# Designing a minibinder for Oikopleura dioica chitinase

The target is chitinase from Oikopleura dioica: MKVLALCGTVALSQTTGEVFETTTVNPFPHDPVAMQFCESGCAGTDYEDPAGHCFDGFYPYPDECSKYIVCWDGGLFGDAFDCAGGLVWNQRYFICDWPYNLSEDHPCYSS

The starting binder: SKALRFMKAVLPFLKRQLRYVKEQGEENGLPPEEVEEIVEEIKEQIEEMRENIEDYEEWLRRRRR

In silico complex, binder last:
Amino acid sequence: MKVLALCGTVALSQTTGEVFETTTVNPFPHDPVAMQFCESGCAGTDYEDPAGHCFDGFYPYPDECSKYIVCWDGGLFGDAFDCAGGLVWNQRYFICDWPYNLSEDHPCYSS
Amino acid sequence: SKALRFMKAVLPFLKRQLRYVKEQGEENGLPPEEVEEIVEEIKEQIEEMRENIEDYEEWLRRRRR
């Protein structure tokens, strides 16, 4: 899994940026990167749903090997989580994993 | 609420993550101390999520009064 599946969304979020101020009703911390990713970060990929959001599921966090994103409710809801104990996100198996279990060409691989 | 359903949907994943770490530690003969540190951290993540769910449910109850 490469960061490329994630990078295009930040630019797109800047062009639509008014909606997120209405999320103040939610009293719990949320990650603005994850929210933006779930809204438009899957554009042009097999993870894109018919409404243009990410399908519900788990995704890599942009530029951080030790985090992952969860999208929910048709991609309208999202948050970020940390992998425990120095583990890194393995998108192939949808799990936090040891870096040596990733493919050798993965940017988060480590032997 | 949708936030609540979201938090409750993550719990099964965290439990699967816990099981995976235990199984990998046993299968690959990893140092028990390393595996246990990761296991305890995942248990803390599970408990934190349970607490967040309880706090959010309490917040919702106060809004409805």
């Amino acid at each position: 899994m490469k960061v490329l599946a994630l990078c295009g969304t930040v630019a797109l979020s800047q062009t639509t940026g008014e909606v997120f101020e209405t999320t103040t009703v939610n009293p719990f911390p949320h990650d603005p990167v994850a929210m933006q990713f779930c809204e438009s970060g899957c554009a042009g990929t097999d993870y894109e749903d018919p409404a243009g959001h990410c399908f519900d599921g788990f995704y890599p966090y942009p530029d951080e090997c030790s985090k992952y994103i969860v999208c929910w409710d048709g991609g309208l809801f999202g948050d970020a989580f940390d992998c425990a104990g120095g583990l890194v996100w393995n998108q192939r198996y949808f799990i936090c994993d040891w870096p040596y279990n990733l493919s050798e060409d993965h940017p988060c691989y480590s032997s | 609420s949708k936030a609540l359903r979201f938090m409750k949907a993550v719990l099964p994943f965290l439990k699967r993550q816990l099981r995976y770490v235990k199984e990998q530690g046993e299968e690959n003969g990893l140092p028990p101390e390393e595996v246990e540190e990761i296991v305890e951290e995942i248990k803390e993540q599970i408990e934190e999520m349970r607490e967040n769910i309880e706090d959010y449910e309490e917040w919702l109850r106060r809004r409805r009064r």

Every structure and outcome here comes from computational prediction of the binding interface, not from measurement.

## The faces of the two helices

What does p.Ala9Glu + p.Glu41Asp do to the binder? Ala9, in helix 1, has no stable partner; Glu41, in helix 2, touches target Ala84 and hydrogen-bonds to the Gly85 backbone.

Result: Computed binding is essentially unchanged, so the starting design remains the running best. The pose shifts, but Glu9 stays free and Asp41 keeps both contacts, suggesting a shorter acid suffices.

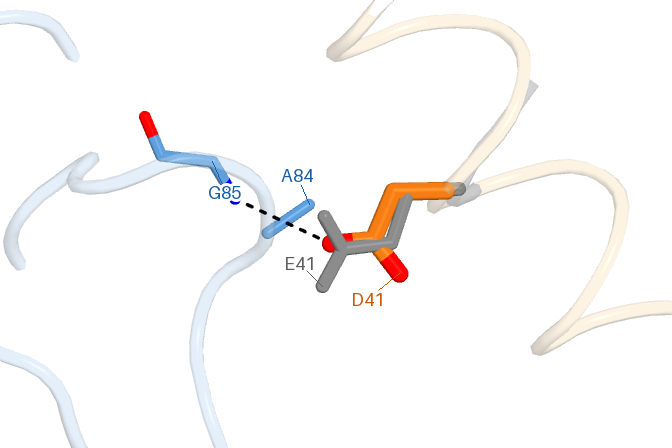
p.Glu41Asp beside target Ala84 and Gly85, with the old side chain gray, the new one orange and target residues blue. In every panel, a dashed line is a polar contact in that particular model; the text counts only contacts that most of the models share.

How does p.Arg5Met + p.Arg16Met fare? Binder Arg5 makes no lasting contact, while Arg16 hydrogen-bonds to the backbone of target Phe94.

Result: The pair is predicted to be neutral and is dropped. Met5 grazes target Trp72, and Met16 rests against Ile95, perhaps trading a hydrogen bond for comparable hydrophobic contact.

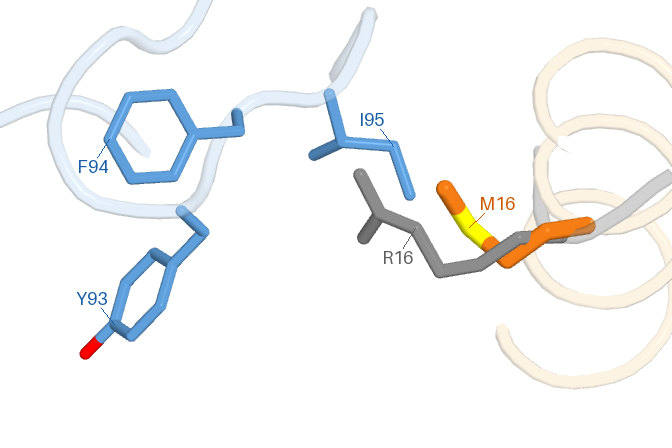
p.Arg16Met with target Tyr93, Phe94 and Ile95.

What about p.Phe13Ala + p.Tyr20Met? Binder Phe13 sits among target Phe58, Tyr68 and Trp89. Binder Tyr20 lies against target Ile95 and Asp97, hydrogen-bonding to the latter.

Result: Computed binding goes down sharply, and no reliable pose emerges. Losing aromatic packing and a hydrogen bond is the likely cause, though the mutations cannot be judged separately.

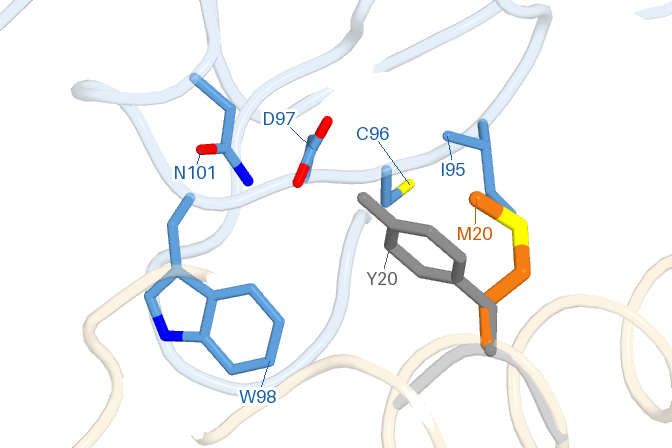
p.Tyr20Met with target Ile95, Asp97 and Trp98.

What happens with p.Arg16Ala + p.Ile38Gln? Binder Arg16 bonds to the target's Phe94 backbone, and Ile38, in helix 2, meets target Leu87 and Trp98.

Result: This candidate is predicted to bind worse. In a shifted pose, Ala16 only brushes target Ile95. Gln38 touches target Ala84 and Leu87 and bonds to the Gly85 backbone, which apparently cannot offset its lost Trp98 contact and the missing Phe94 bond.

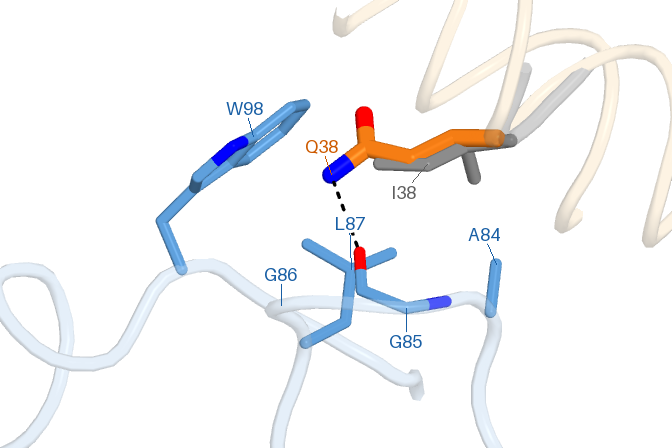
p.Ile38Gln with target Ala84, Gly85, Leu87 and Trp98.

How does helix 1 respond to p.Phe6Met + p.Gln17Asn? Phe6 contacts target Val70 and Trp72; Gln17 lies along target Ile95 and Cys96, hydrogen-bonding to the cysteine's backbone.

Result: Computed binding holds about level, and neither mutation is kept. The pose moves, with Met6 against target Trp72 and Phe81. Asn17 preserves glutamine's contacts, probably because it offers the same amide group.

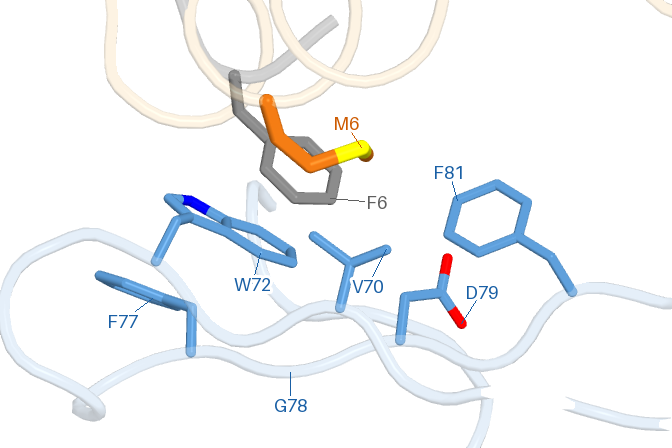
p.Phe6Met with target Val70, Trp72 and Phe81.

## Around target Phe81 to Leu87

What follows from p.Glu41Asp + p.Ile42Arg? Both original binder residues touch target Ala84, and Glu41 also bonds to the Gly85 backbone.

Result: The pair is predicted to be strongly deleterious, leaving the binder's placement uncertain. Since Asp41 is tolerated in the first candidate, suspicion falls on Arg42, a long, charged replacement at a small hydrophobic contact.

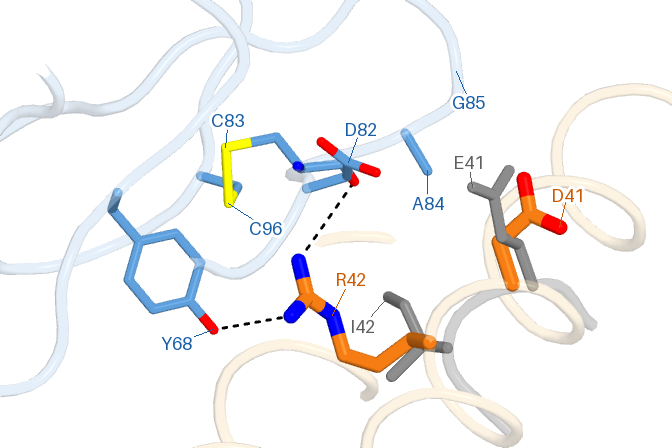
p.Glu41Asp + p.Ile42Arg with target Asp82, Ala84 and Gly85.

What does p.Leu30Tyr + p.Ile42Met do? Leu30, in the binder's connecting loop, leans on target Trp98, and Ile42 on target Ala84.

Result: Computed binding goes down. Tyr30 touches target Trp98 and Tyr100 and hydrogen-bonds to Trp98, but the pose shifts and Met42 only skims Ala84. A poorer fit may outweigh the added contacts.

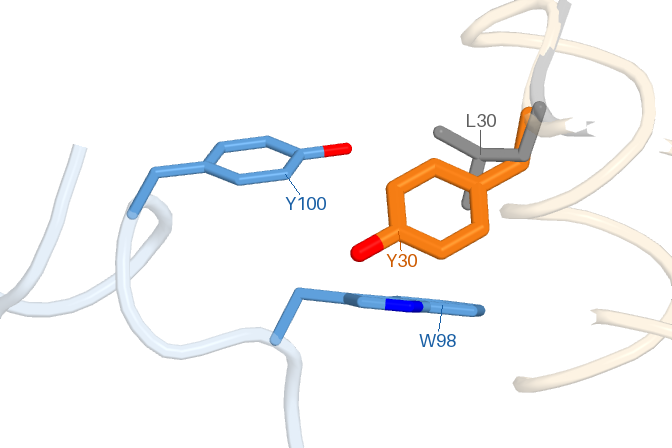
p.Leu30Tyr with target Trp98 and Tyr100.

And p.Gln45Phe + p.Met49Ile, further along helix 2? Gln45 hydrogen-bonds to the backbone of target Asp82, while Met49 touches target Phe81.

Result: Predicted to be neutral, this candidate is set aside. Both new residues reach target Phe28, and Phe45 also meets Phe81. These gains may balance losing the hydrogen bond and, as the pose moves, contacts from binder Asn52, Tyr56 and Trp59.

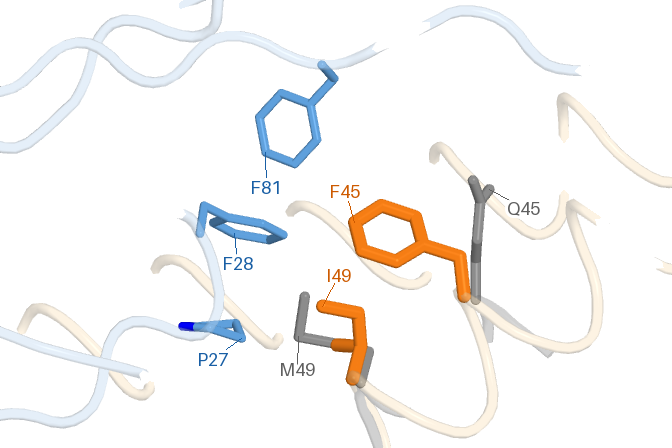
p.Gln45Phe + p.Met49Ile with target Pro27, Phe28 and Phe81.

What if the pairing is p.Tyr20Val + p.Gln45Phe? Binder Tyr20 engages target Ile95 and Asp97, and Gln45 the target's Asp82 backbone.

Result: The candidate is predicted to bind far worse and has no dependable pose. Phe45 is tolerated in the previous pairing, which implicates Val20: it has neither tyrosine's reach nor its hydroxyl.

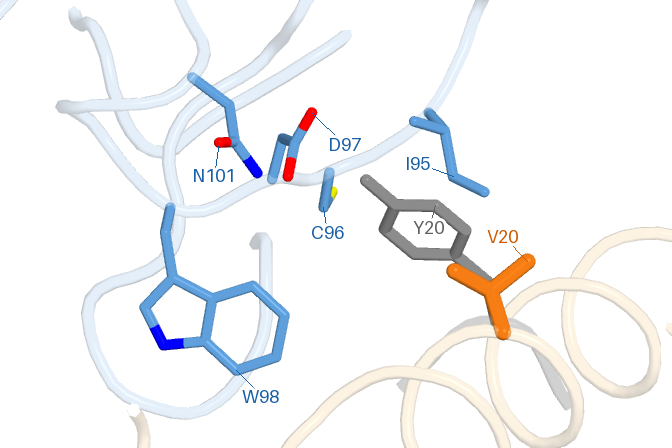
p.Tyr20Val with target Ile95, Asp97 and Trp98.

How does p.Ala3Met + p.Ile38Trp fare? Binder Ala3 has no regular partner, while Ile38 sits against target Leu87 and Trp98.

Result: The combination is predicted to be deleterious. Met3 reaches target Phe28 and Phe77, and Trp38 covers target Gly85, Gly86, Leu87 and Trp98. However, binder Val21 loses Trp98, and binder Met7 and Asn52 lose Phe28. The bulky indole may force a less favorable pose.

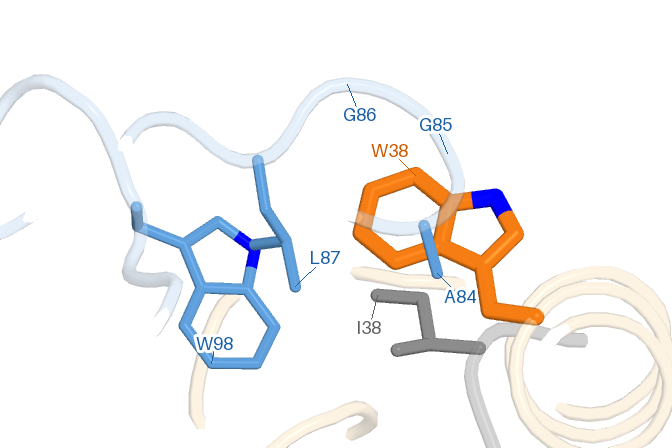
p.Ile38Trp with target Gly85, Gly86, Leu87 and Trp98.

What comes of p.Glu41Arg + p.Ile42Val? Binder Glu41 and Ile42 share target Ala84, with Glu41 also bonding to the Gly85 backbone.

Result: Computed binding hardly moves, and the starting design is still the running best. In an altered pose, Arg41 keeps Ala84 without the hydrogen bond, and Val42 touches Ala84 only lightly. That bond appears dispensable.

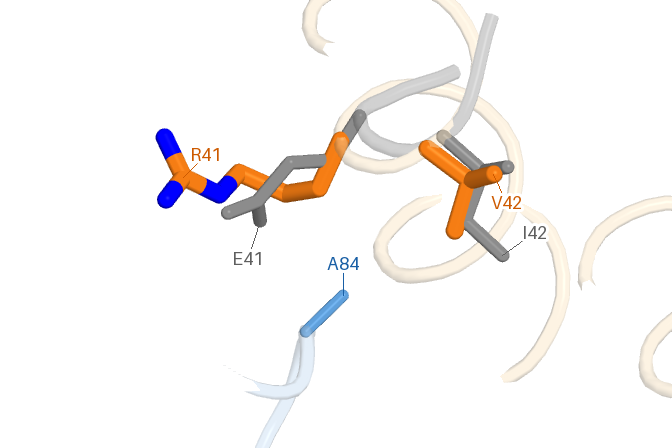
p.Glu41Arg + p.Ile42Val with target Ala84.

## Helix 1 and the connecting loop

What about p.Ala3Tyr + p.Asn28Gln? These binder residues occupy opposite ends of helix 1, and neither consistently touches the target.

Result: Computed binding goes up, making this the running best. The pose shifts and binder Met7 leaves target Phe28, while Tyr3 settles against target Asn26, Phe28, His30 and Trp72. Gln28 finds no stable partner, so the new aromatic packing is the likelier cause, though it is not tested alone.

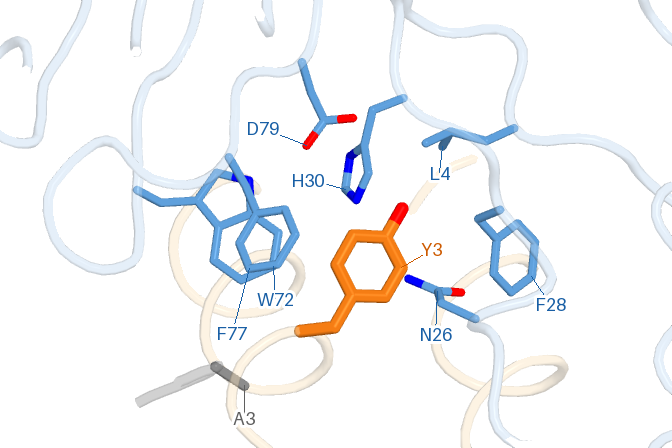
p.Ala3Tyr with target Asn26, Phe28, His30 and Trp72.

On that background, what does p.Tyr3Pro + p.Gln17Tyr do? Binder Tyr3 holds the patch just described; Gln17 contacts target Ile95 and Cys96 and bonds to the Cys96 backbone.

Result: Computed binding goes down steeply. The binder repositions, Pro3 touches only target Asp73, and binder Lys2 loses its salt bridge to that aspartate. Tyr17 retains the packing but bonds to the target's Ala84 backbone instead. Losing the ring at position 3 and adding bulk at 17 could both contribute.

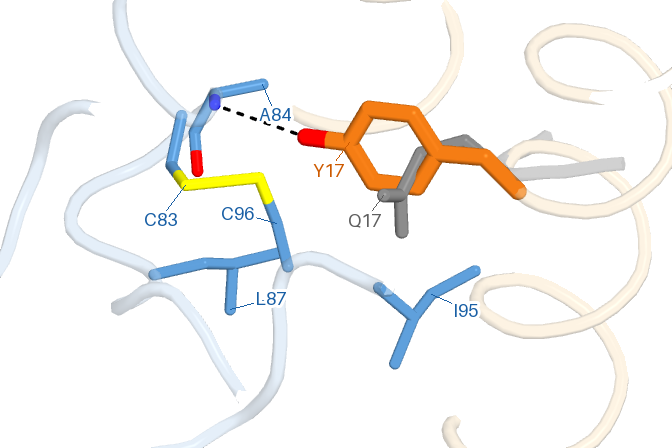
p.Gln17Tyr with target Ala84, Ile95 and Cys96.

What happens with p.Leu30Val + p.Met49Gln? Binder Leu30 rests on target Trp98, while Met49 now only grazes target Leu4 and Phe81.

Result: The pair is predicted to be beneficial and joins the running best. Val30 keeps Trp98, and Gln49 has no lasting contact. Binder Gln28 and Glu34 gain hydrogen bonds to target Asn101 and Trp98, respectively, and binder Asp55 meets target Phe28. The smaller loop residue may let its neighbors approach, although Gln49 could also contribute.

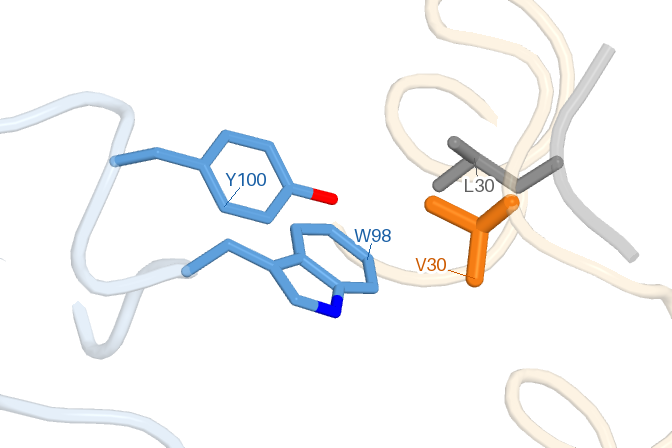
p.Leu30Val with target Trp98 and Tyr100.

## The aromatic contacts and their periphery

How does p.Phe6Met + p.Gln24Met compare? Binder Phe6 now contacts target Val70, Trp72, Asp79 and Phe81, and Gln24 lies against target Trp98.

Result: The candidate is predicted to bind about equally well and is not retained. Met6 keeps all those partners except Phe81, and Met24 keeps Trp98. Flexible methionine seems an adequate substitute at both sites.

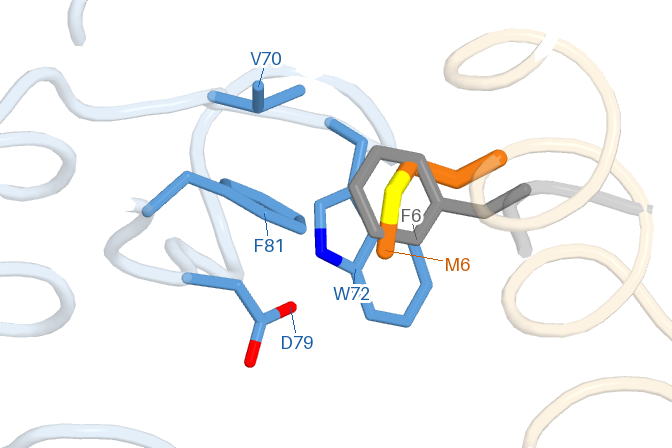
p.Phe6Met with target Val70, Trp72, Asp79 and Phe81.

What follows from p.Tyr20Gln + p.Ile42Leu? Binder Tyr20 touches target Ile95 and hydrogen-bonds to Asp97, while Ile42 meets target Ala84.

Result: This candidate is predicted to bind worse. Leu42 keeps Ala84, but Gln20 merely brushes Ile95. Binder Arg16 loses its backbone bond, and Val21 and Gln24 lose target Trp98, suggesting that tyrosine steadies this whole stretch.

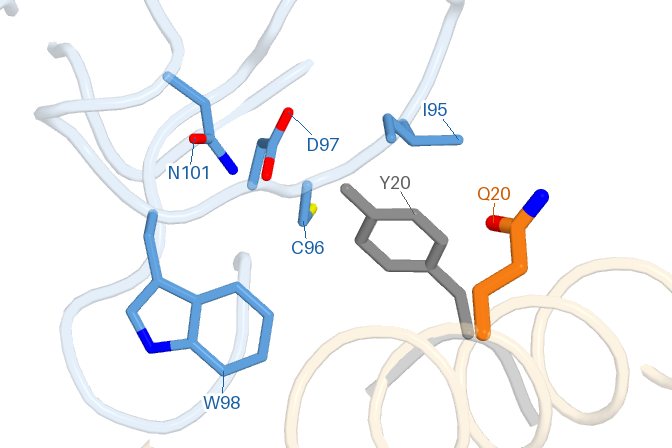
p.Tyr20Gln with target Ile95, Asp97 and Trp98.

And p.Phe6Met + p.Arg65Gln? Binder Phe6 spans target Val70, Trp72, Asp79 and Phe81; the binder's terminal Arg65 has no stable partner.

Result: The mutations are predicted to be neutral and are left out. Met6 again gives up only Phe81, and Gln65 stays free, consistent with both positions being tolerant.

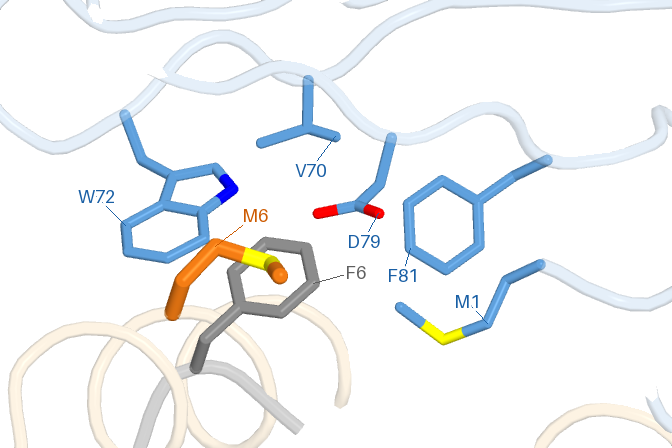
p.Phe6Met with target Met1, Val70, Trp72, Asp79 and Phe81.

What does p.Arg19Ala + p.Glu48Asp do? Neither binder residue, one on each helix, makes sustained contact with the target.

Result: Computed binding stays much the same, and the running best stands. The replacements also remain unengaged, which probably explains the indifference.

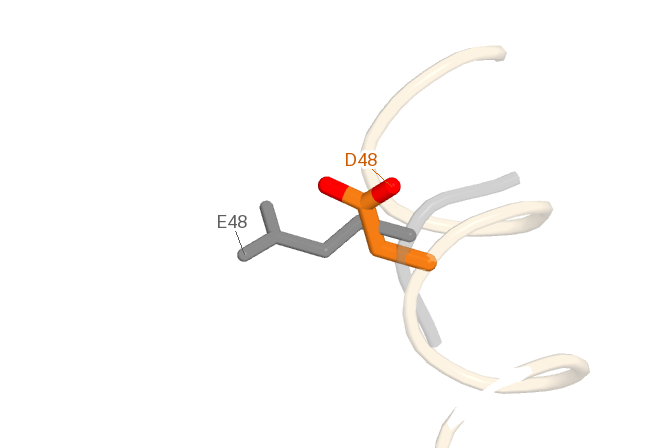
p.Glu48Asp, with no target residue close enough to draw.

## The whole interface

The overall best carries p.Ala3Tyr + p.Asn28Gln + p.Leu30Val + p.Met49Gln and is predicted to bind far better than the start, with a confidently modelled interface.

Its sequence: SKYLRFMKAVLPFLKRQLRYVKEQGEEQGVPPEEVEEIVEEIKEQIEEQRENIEDYEEWLRRRRR

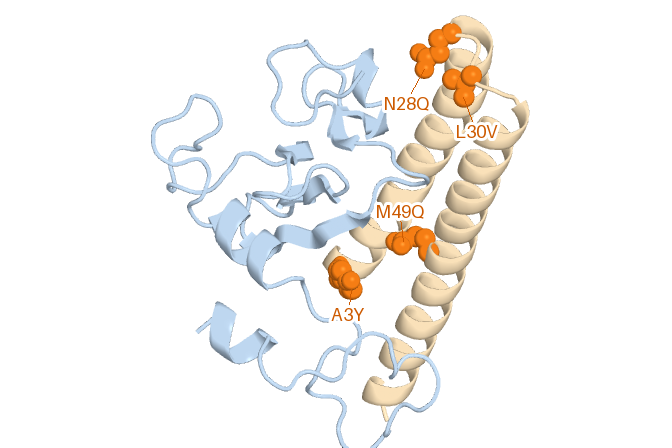
The final complex, with the target pale blue, the binder pale orange and side chains changed from the start as orange spheres.

The predictions favor a helix 1 lined with aromatic residues: Tyr3 against target Phe28, His30 and Trp72; Phe13 among target Phe58, Tyr68 and Trp89; and Tyr20 over target Ile95, bonding to Asp97. Tyr20 has the most consistent support, although every mutation is tested in a pair. Binder position 6 accepts phenylalanine or methionine, and position 17 suits an amide that reaches the target's Cys96 backbone.

Around target Trp98, they favor a compact Val30 and an aliphatic Ile38 on the binder, with Gln28 and Glu34 supplying hydrogen bonds nearby. Binder position 42 suits isoleucine or valine beside target Ala84, while 41, 45 and 49 appear more forgiving. The predictions discourage removing the rings at binder positions 3, 13 and 20, adding bulky aromatics at 17, 30 or 38, and placing glutamine at 38 or arginine at 42.